Reading a nanobody interface on a cupin barrel, one change at a time

A phenylalanine on an exposed strand is the most distinctive feature of this site: a broad aromatic ring among mostly greasy neighbors, with lysines also within the binder's reach. It belongs to the Cupin 2 conserved barrel domain-containing protein from a Megaviridae environmental sample, and the binder is a nanobody. Structures and outcomes alike are computed here; nothing has been measured in an assay.

Target sequence: MVGVALVKRGFIAQLHRHSEAENYYFIFGMGRMQVGDKVSVVTSPQKIKIAGNVPHAMTPLSSYVVLAYTFRKGPFSSIVYDYLDSKI

Starting nanobody: QVQLVESGGRLVQTGGSLRLSCAASGDTSGTIAVGWFRQAPGKEREFVAAIILIGDITYYADSVAGRFTISRDNAKNTVALQMNSLKPEDTAIYYCAAVLGLEDDELRQYWGQGTQVTVSS

In silico complex, binder last:
Amino acid sequence: MVGVALVKRGFIAQLHRHSEAENYYFIFGMGRMQVGDKVSVVTSPQKIKIAGNVPHAMTPLSSYVVLAYTFRKGPFSSIVYDYLDSKI
Amino acid sequence: QVQLVESGGRLVQTGGSLRLSCAASGDTSGTIAVGWFRQAPGKEREFVAAIILIGDITYYADSVAGRFTISRDNAKNTVALQMNSLKPEDTAIYYCAAVLGLEDDELRQYWGQGTQVTVSS
């Protein structure tokens, strides 16, 4: 399953984790990305692999960030998101 | 391997309409998304609109929502931006951009050269 999201500057993709491994694809824009304890600046186009249960978040640095995301496991119907507090 | 060429930019009066076109050449078979961006003098490039080709999902910046429409013509490998109710603040160079996903899960981003839109009061 492929999902797409647009995140405006001033908003965030909240810190969370889930058991499923995930790929983030930065389609347009630039953002500050947390994956586990690592924080980095990501500029499109770029793929970010996120292992299962690793906390991750994204804060836009450009006016908008367009992401695609995939979970390599099927089926998708029962993904459970565990939202965490974040300071990025 | 992919070239994008914008066309349709010109001088138009406030309240007028323009249709921009982004023509793609080369191997476009893996296109994921096409977007329009604009840059006015002294300002950073800003997002205008995007279309995600799977499902034809569209996004618009708040400043253009309801006035601009992004669409595609699959047969001609073109993406258009219909701009209605134009305002002087829409004056900018408009760029199209495309992102392609290759079979090896590689992403490629391509940009056009830009087309000037000028909206007079």

Numbering runs sequentially along each chain, so it may differ from standard antibody schemes. The phenylalanine is the target's Phe28. In the starting model, the binder's Phe37, Ala97 and Val99 rest against it. Ile52 and Tyr59, in CDR2, cover the target's Val4, and Tyr59 also reaches its Leu6. Leu107, in CDR3, lies against the target's Tyr25, Pro45 and Gln46. Charge pairs add to this: the binder's Asp62 with the target's Lys8, Asp105 with Lys47, and Glu44 with Arg9. Each round below is tested against the running best.

Round 1. What happens to the starting design with Asp105Trp + Gln109Lys, both in CDR3?
Prediction: the pair is expected to help, and it becomes the running best. Asp105 had a salt bridge with the target's Lys47; Trp105 only grazes that lysine. Lys109 keeps the contacts with the target's Phe28 and Pro45 and the hydrogen bond to Ser44, but loses the one to the backbone of Ile27. Elsewhere, Tyr59 gains contact with the target's Val66. The listed contacts don't settle why the pair gains, or which change matters.

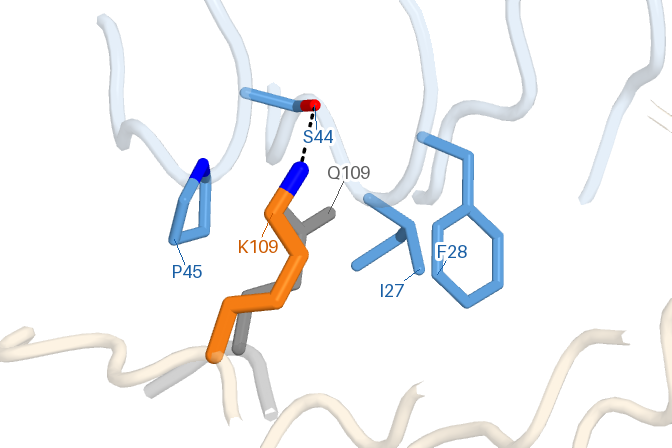
Close-up of Gln109Lys, with the old side chain in gray, the new one in orange and the target's Ile27, Phe28, Ser44 and Pro45 in blue. Only one of the repeated predictions is pictured each time, with dashes for its possible hydrogen bonds; some don't hold up in repeat predictions, and the text doesn't count them.

Round 2. How does the running best respond to Tyr59Ile + Leu107Pro, one change in CDR2 and one in CDR3?
Prediction: predicted binding is reduced, so the running best stays. Tyr59 touched the target's Val4, Ala5, Leu6 and Val66 and hydrogen-bonded to the backbone of Val4 and Ala5. Ile59 keeps the greasy contacts except Ala5 and has no such bonds. Pro107 holds on to the target's Pro45 but loses Tyr25 and Gln46. Both smaller side chains probably cover less surface, though the two effects can't be separated.

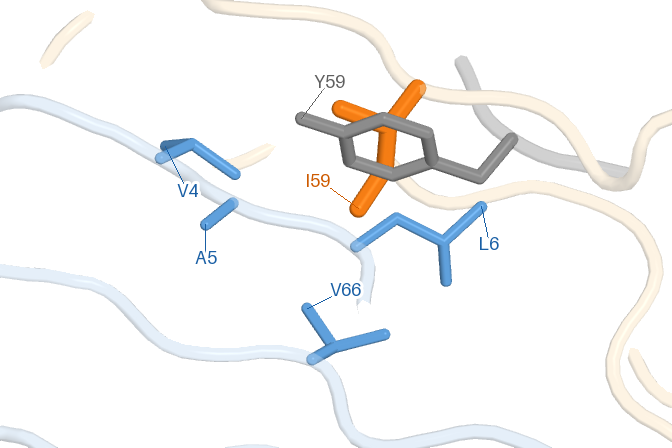
Close-up of Tyr59Ile, with the target's Val4, Ala5, Leu6 and Val66.

Round 3. Can larger aromatic side chains be fitted in with Ile57Trp + Ala97Tyr?
Prediction: the pair is strongly deleterious, and the running best is kept. Ile57, in CDR2, rested on the target's Val4, while Ala97, in CDR3, lightly touched Phe28. With both changes the model no longer places the binder reliably, so there are no new contacts to read. Bulk is a plausible culprit, since both replacements are much larger, but neither change was tried alone.

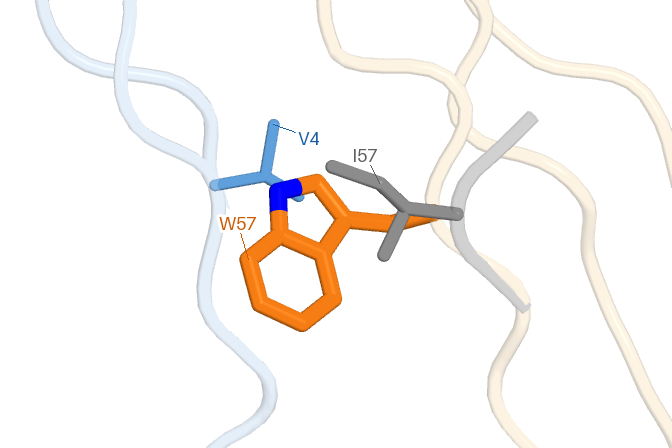
Close-up of Ile57Trp, the variant laid onto the earlier design's pose, with the target's Val4.

Round 4. What do Gly35Thr + Ile57Glu do, in CDR1 and CDR2?
Prediction: predicted affinity decreases sharply, and the running best is unchanged. Gly35 made slight contact with the target's Phe28, and Ile57 again covered Val4. The variant's placement is too uncertain to show what replaced them. A charged glutamate is likely a poor partner for a greasy valine, but Gly35Thr may share the blame.

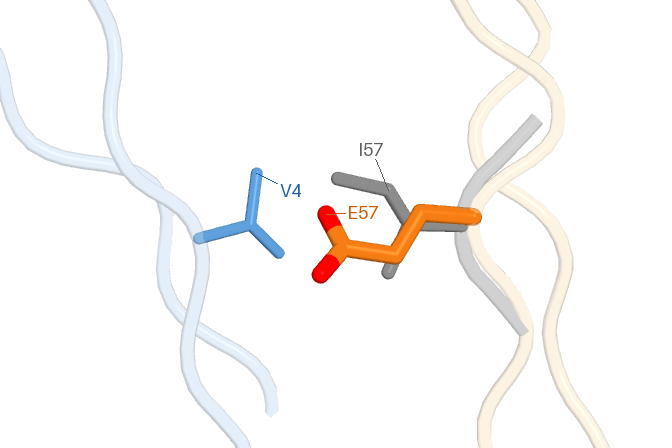
Close-up of Ile57Glu, the variant laid onto the earlier design's pose, with the target's Val4.

Round 5. How does CDR2 fare with Ile52Tyr + Tyr59Asp?
Prediction: this is expected to hurt badly, and the running best stays in place. Ile52 rested on the target's Val4; Tyr59 spanned Val4, Ala5, Leu6 and Val66. No trustworthy arrangement emerges for the new side chains. Aspartate brings charge and little bulk to a greasy patch, which probably costs binding; the share due to Tyr52 is unknown.

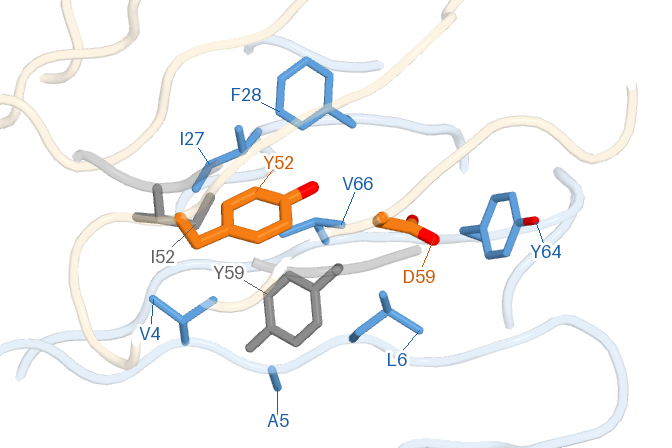
Close-up of Tyr59Asp and Ile52Tyr, with the target's Val4, Ala5, Leu6, Ile27, Phe28, Tyr64 and Val66.

Round 6. What follows from Tyr59Gln + Leu107Phe?
Prediction: the pair is predicted to be very harmful, and it is not carried forward. Tyr59 had its greasy contacts and backbone hydrogen bonds in CDR2, and Leu107 lay against the target's Tyr25, Pro45 and Gln46 from CDR3. The modelled complex becomes unreliable. Glutamine is polar and lacks a ring, so it likely suits the patch around the target's Leu6 less well, but Phe107 can't be cleared.

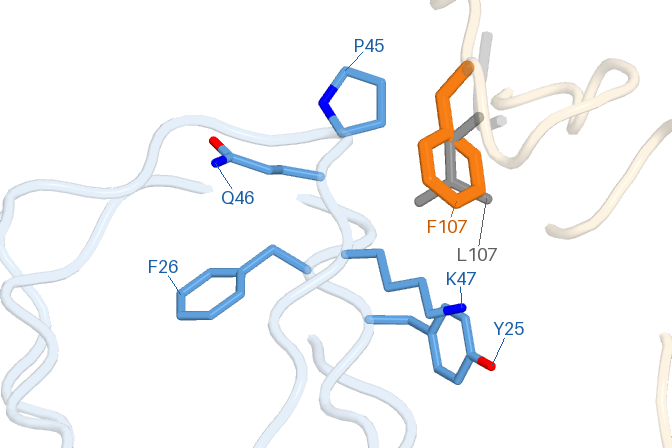
Close-up of Leu107Phe, with the target's Tyr25, Phe26, Pro45, Gln46 and Lys47.

Round 7. Does the interface accept Gly35His + Val99Trp, in CDR1 and CDR3?
Prediction: predicted binding is reduced, and the running best stands. His35 gains a hydrogen bond to the backbone of the target's Ile27. Trp99 reaches Tyr25, Ile27 and Pro45 but gives up Phe28, which Val99 had covered. The whole binder shifts: its Phe37 leaves Phe28, and its Phe47 trades Leu6 and Tyr64 for Phe28. The larger side chains may force that shift, and the new contacts don't make up for it.

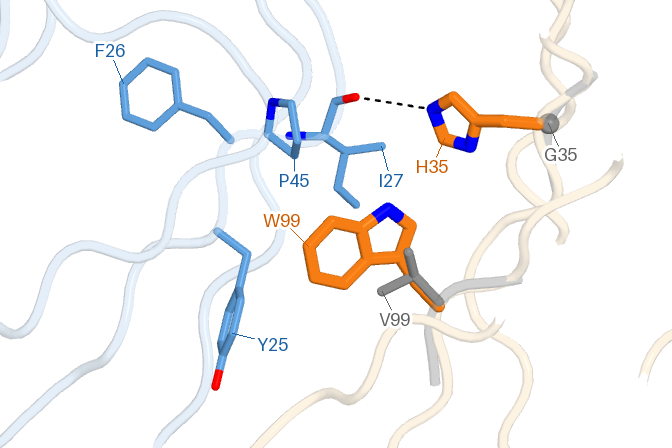
Close-up of Val99Trp and Gly35His, the old binder laid onto the new pose, with the target's Tyr25, Phe26, Ile27 and Pro45.

Round 8. What does Tyr59Phe do on its own, removing just a hydroxyl?
Prediction: predicted affinity increases, and Phe59 joins the running best. The hydrogen bonds to the backbone of the target's Val4 and Ala5 disappear, while contact with Val4, Ala5, Leu6 and Val66 remains. The ring is kept, and a less polar one may suit these greasy neighbors, but the contacts alone don't explain a gain.

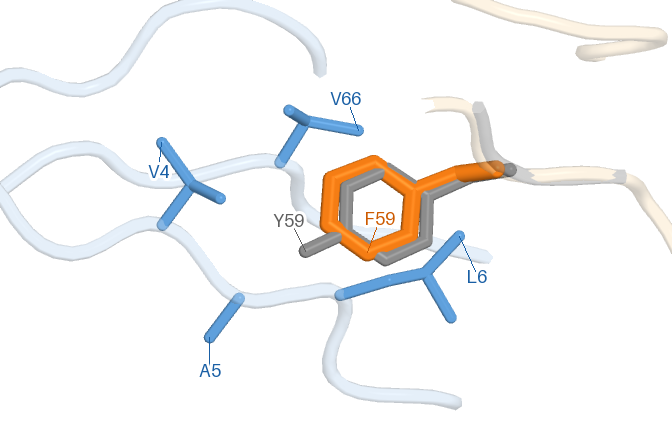
Close-up of Tyr59Phe, with the target's Val4, Ala5, Leu6 and Val66.

Round 9. How do Ala33Ile + Trp105Met behave, in CDR1 and CDR3?
Prediction: the pair is expected to hurt a great deal, so the running best remains. Ala33 sat lightly against the target's Ile27 and Phe28, and Trp105 lay on Lys47. Neither replacement can be placed with confidence. Isoleucine may be too large beside these residues, but Met105 changes at the same time and the cause stays open.

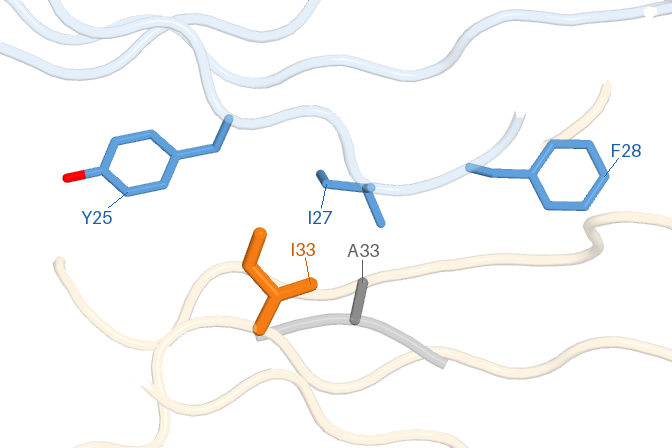
Close-up of Ala33Ile, with the target's Tyr25, Ile27 and Phe28.

Round 10. What if CDR2 takes on two charges, through Ile52Arg + Ile57Asp?
Prediction: the changes are strongly deleterious, and neither is kept. Both isoleucines rested on the target's Val4. Afterwards the model gives no dependable view of the interface. Charged side chains gain little from a valine and probably pay for leaving water, though the pair doesn't show which one costs more.

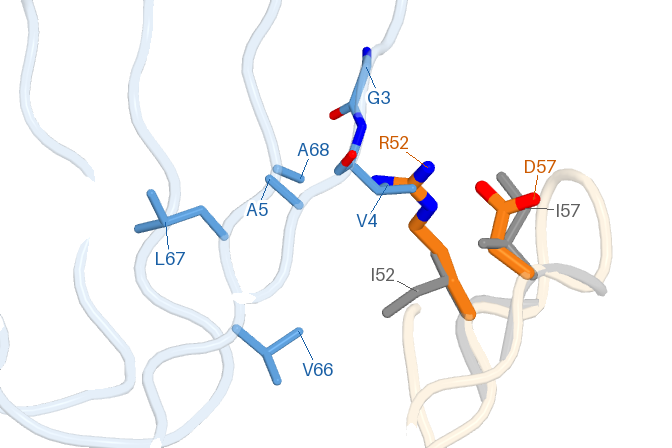
Close-up of Ile52Arg and Ile57Asp, the variant laid onto the earlier design's pose, with the target's Gly3, Val4, Ala5, Val66, Leu67 and Ala68.

Round 11. What comes of Gly101Met + Trp105Asp, both in CDR3?
Prediction: the pair is predicted to be beneficial and becomes the running best. Gly101 had no lasting contact with the target; Met101 now lies against Tyr25. Asp105 restores the starting residue and its salt bridge with the target's Lys47, while Ile32, in CDR1, gains contact with Ile27. Added greasy contact and opposite charges plausibly both help, but the round doesn't divide the credit.

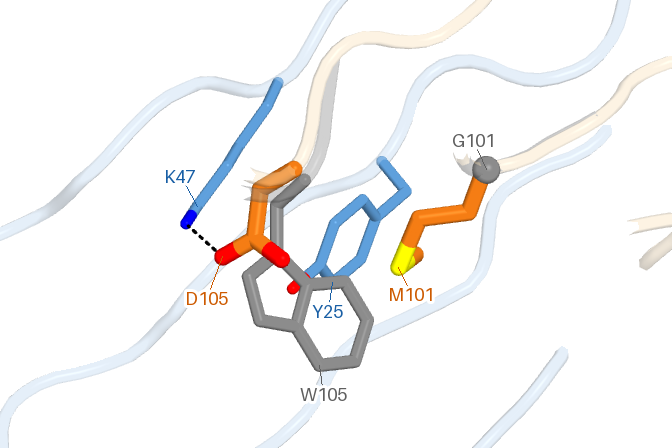
Close-up of Trp105Asp and Gly101Met, with the target's Tyr25 and Lys47.

Round 12. Does trimming matter in Ile52Val + Asp104Gly?
Prediction: the pair is neutral, and the running best stays as it was. Val52, in CDR2, still rests on the target's Val4, as Ile52 did. Position 104, in CDR3, has no lasting target contact before or after. Valine is nearly as greasy as isoleucine, which fits the small effect.

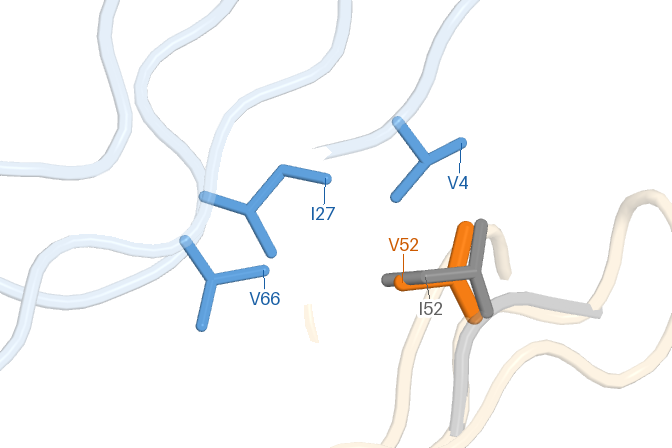
Close-up of Ile52Val, with the target's Val4, Ile27 and Val66.

Round 13. Can flexible greasy side chains stand in, with Phe59Met + Val99Leu?
Prediction: predicted affinity decreases greatly, and the running best is retained. Met59 keeps the target's Val4, Leu6 and Val66 but loses Ala5. Leu99 keeps Ile27 but loses Phe28, which the binder's Ala50 and Lys109 also leave. Asp62 loses its backbone hydrogen bond to the target's Tyr64. Greasiness alone seems not to be enough, though the two changes remain entangled.

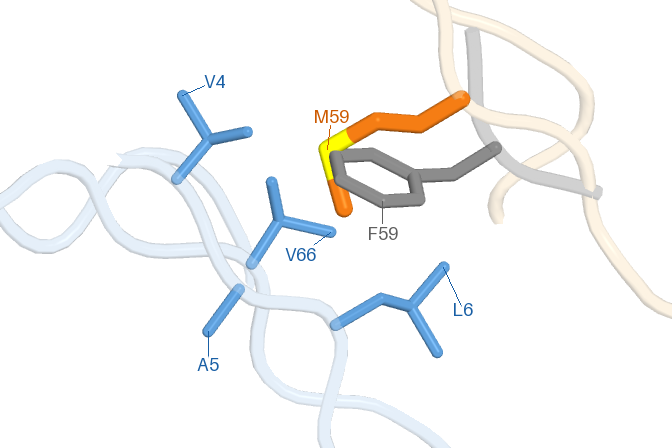
Close-up of Phe59Met, with the target's Val4, Ala5, Leu6 and Val66.

Round 14. How do Ile32Asn + Leu107Trp fare, in CDR1 and CDR3?
Prediction: the pair is very harmful in the model, and the running best holds. Ile32 had rested on the target's Ile27; Asn32 makes no lasting contact. Trp107 keeps Tyr25 and Pro45 and adds Ile27, but drops Gln46, while Met101 leaves Tyr25. Lys109 regains a hydrogen bond to Ser44. A polar residue replacing a greasy one probably costs contact, but Trp107 may matter as much.

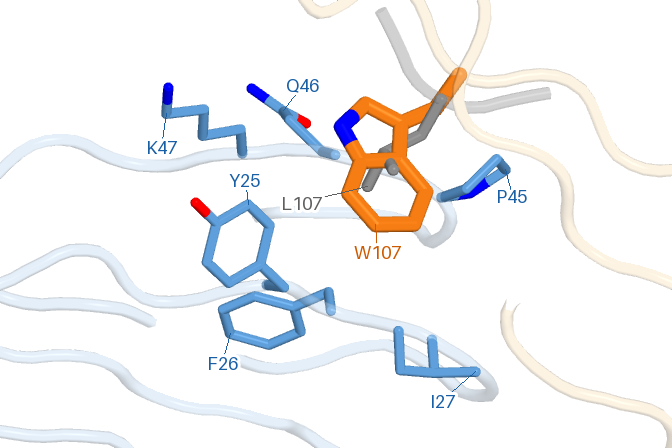
Close-up of Leu107Trp, with the target's Tyr25, Phe26, Ile27, Pro45, Gln46 and Lys47.

Round 15. Can CDR2 take smaller or more polar side chains, as in Ile54Asn + Ile57Thr?
Prediction: predicted binding is essentially unchanged, and neither change is carried forward. Ile54 rested on the target's Val2, which Asn54 only brushes. Thr57 still covers Val4. Threonine is small and uncharged, which may be why it is tolerated here.

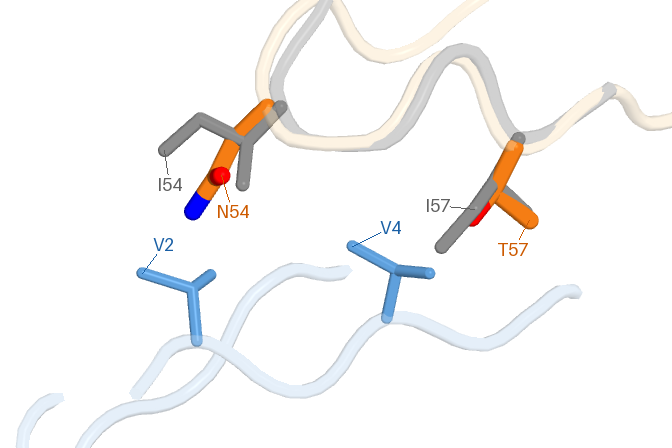
Close-up of Ile57Thr and Ile54Asn, with the target's Val2 and Val4.

Round 16. What do more polar side chains do in CDR3, with Val99Gln + Met101Lys?
Prediction: the pair is expected to hurt, and the running best is kept. Gln99 stays on the target's Ile27 but loses Phe28, and Lys101 touches Tyr25 only faintly where Met101 had lain against it. New hydrogen bonds, from Asp105 to the target's Tyr25 and from Lys109 to Ser44, don't offset this. Polar groups probably suit these greasy and aromatic surfaces less well.

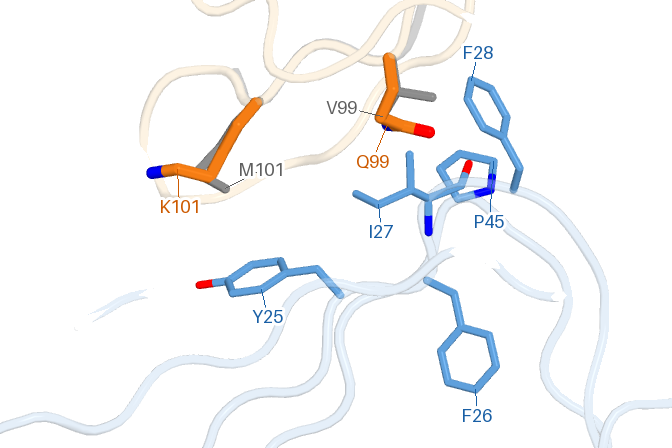
Close-up of Val99Gln and Met101Lys, with the target's Tyr25, Phe26, Ile27, Phe28 and Pro45.

Round 17. What does Val99Trp do by itself?
Prediction: the change is strongly deleterious, and the running best stays. Trp99 hydrogen-bonds to the backbone of the target's Ile27 and still touches that residue, but Phe28 is lost. Farther away, the binder's Phe47 leaves Leu6, Ala61 leaves Tyr64, and Asp62 loses its salt bridge with Lys8. Here the cost belongs to tryptophan alone, and its size is the likely reason.

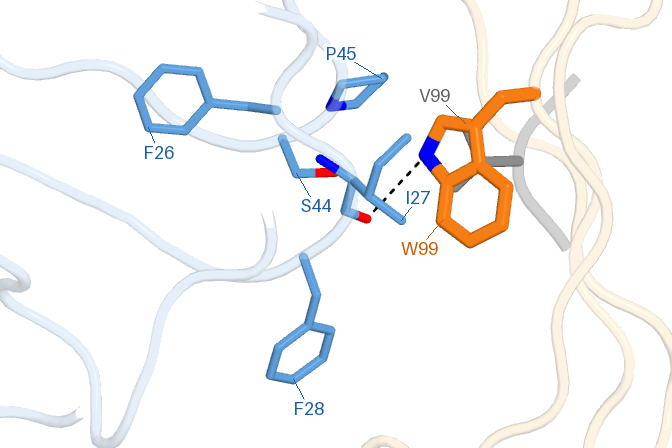
Close-up of Val99Trp, with the target's Phe26, Ile27, Phe28, Ser44 and Pro45.

Round 18. What does Ile52Val do without a partner?
Prediction: the change is harmless but brings no gain, so Ile52 remains in the running best. Val52 still covers the target's Val4. Asp105 no longer rests against Lys47, with no clear effect on the outcome. The two side chains are similar in size and greasiness, which fits the result.

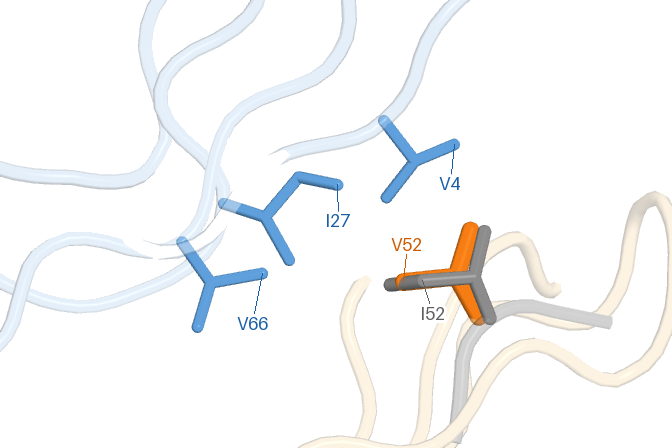
Close-up of Ile52Val, with the target's Val4, Ile27 and Val66.

Round 19. What if tyrosine returns, in Leu53Phe + Phe59Tyr?
Prediction: predicted affinity is about the same, and the running best is not replaced. Tyr59 recovers its hydrogen bonds to the backbone of the target's Val4 and Ala5 and keeps all the greasy contacts. Position 53, also in CDR2, has no lasting target contact either way. The recovered bonds bring no visible gain, perhaps because the aromatic ring does most of the work, though Phe53 could mask a small effect.

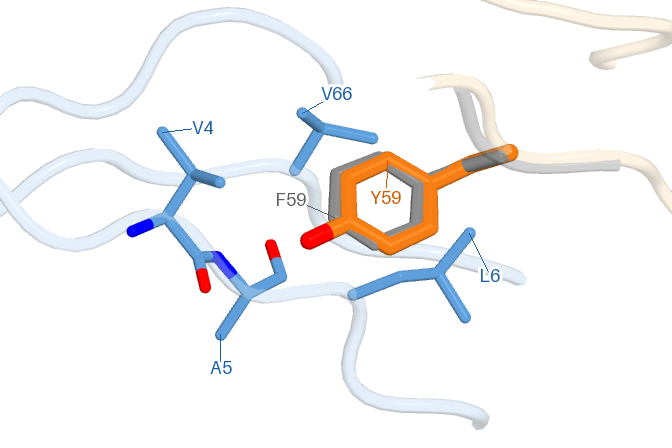
Close-up of Phe59Tyr, with the target's Val4, Ala5, Leu6 and Val66.

The overall best is the design from round 11. It differs from the start by Tyr59Phe, Gly101Met and Gln109Lys, with position 105 back to aspartate. Its predicted binding is far better than the start's, and its modelled interface is moderately confident.

Final nanobody: QVQLVESGGRLVQTGGSLRLSCAASGDTSGTIAVGWFRQAPGKEREFVAAIILIGDITFYADSVAGRFTISRDNAKNTVALQMNSLKPEDTAIYYCAAVLMLEDDELRKYWGQGTQVTVSS

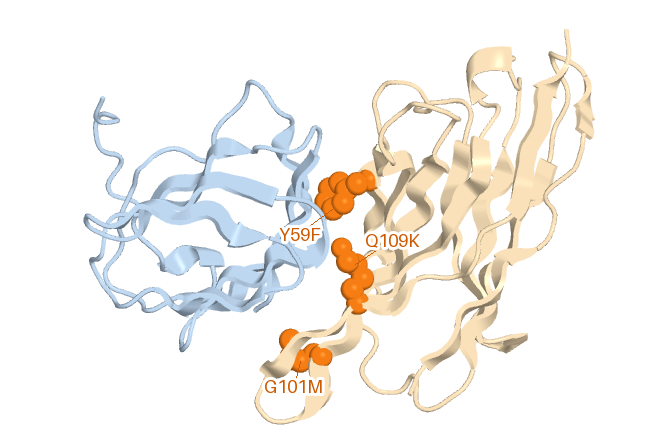
The whole final complex, with the target in pale blue, the binder in pale orange and the side chains that differ from the start as orange spheres.

What does this target want from a binder? The predictions favor an aromatic side chain at position 59, against the target's Val4, Ala5, Leu6 and Val66. Phenylalanine improves on tyrosine when tested alone, though the later return to tyrosine is neutral; isoleucine, methionine, glutamine and aspartate all appear in losing pairs. At position 52 they favor a modest greasy residue, isoleucine or valine, over the target's Val4. Position 57 faces the same valine and tolerates threonine, while tryptophan and the acids occur only in losing pairs.

In CDR3, the predictions favor valine at position 99, touching the target's Ile27 and Phe28. Tryptophan is harmful there even alone, and leucine and glutamine fall in losing pairs. Leucine at 107 is the safest choice tried against Tyr25, Pro45 and Gln46, since proline, phenylalanine and tryptophan all come with losses, each alongside another change. Methionine at 101, aspartate at 105 facing Lys47, and lysine at 109 belong to the best design, but each arrived in a pair, so their separate worth is unproven.

What to avoid, on these predictions, is charge against the target's Val4, and extra bulk where the binder's small residues meet Ile27 and Phe28. The second warning is firmest at position 99; at 33, 35 and 97 it rests on paired changes only.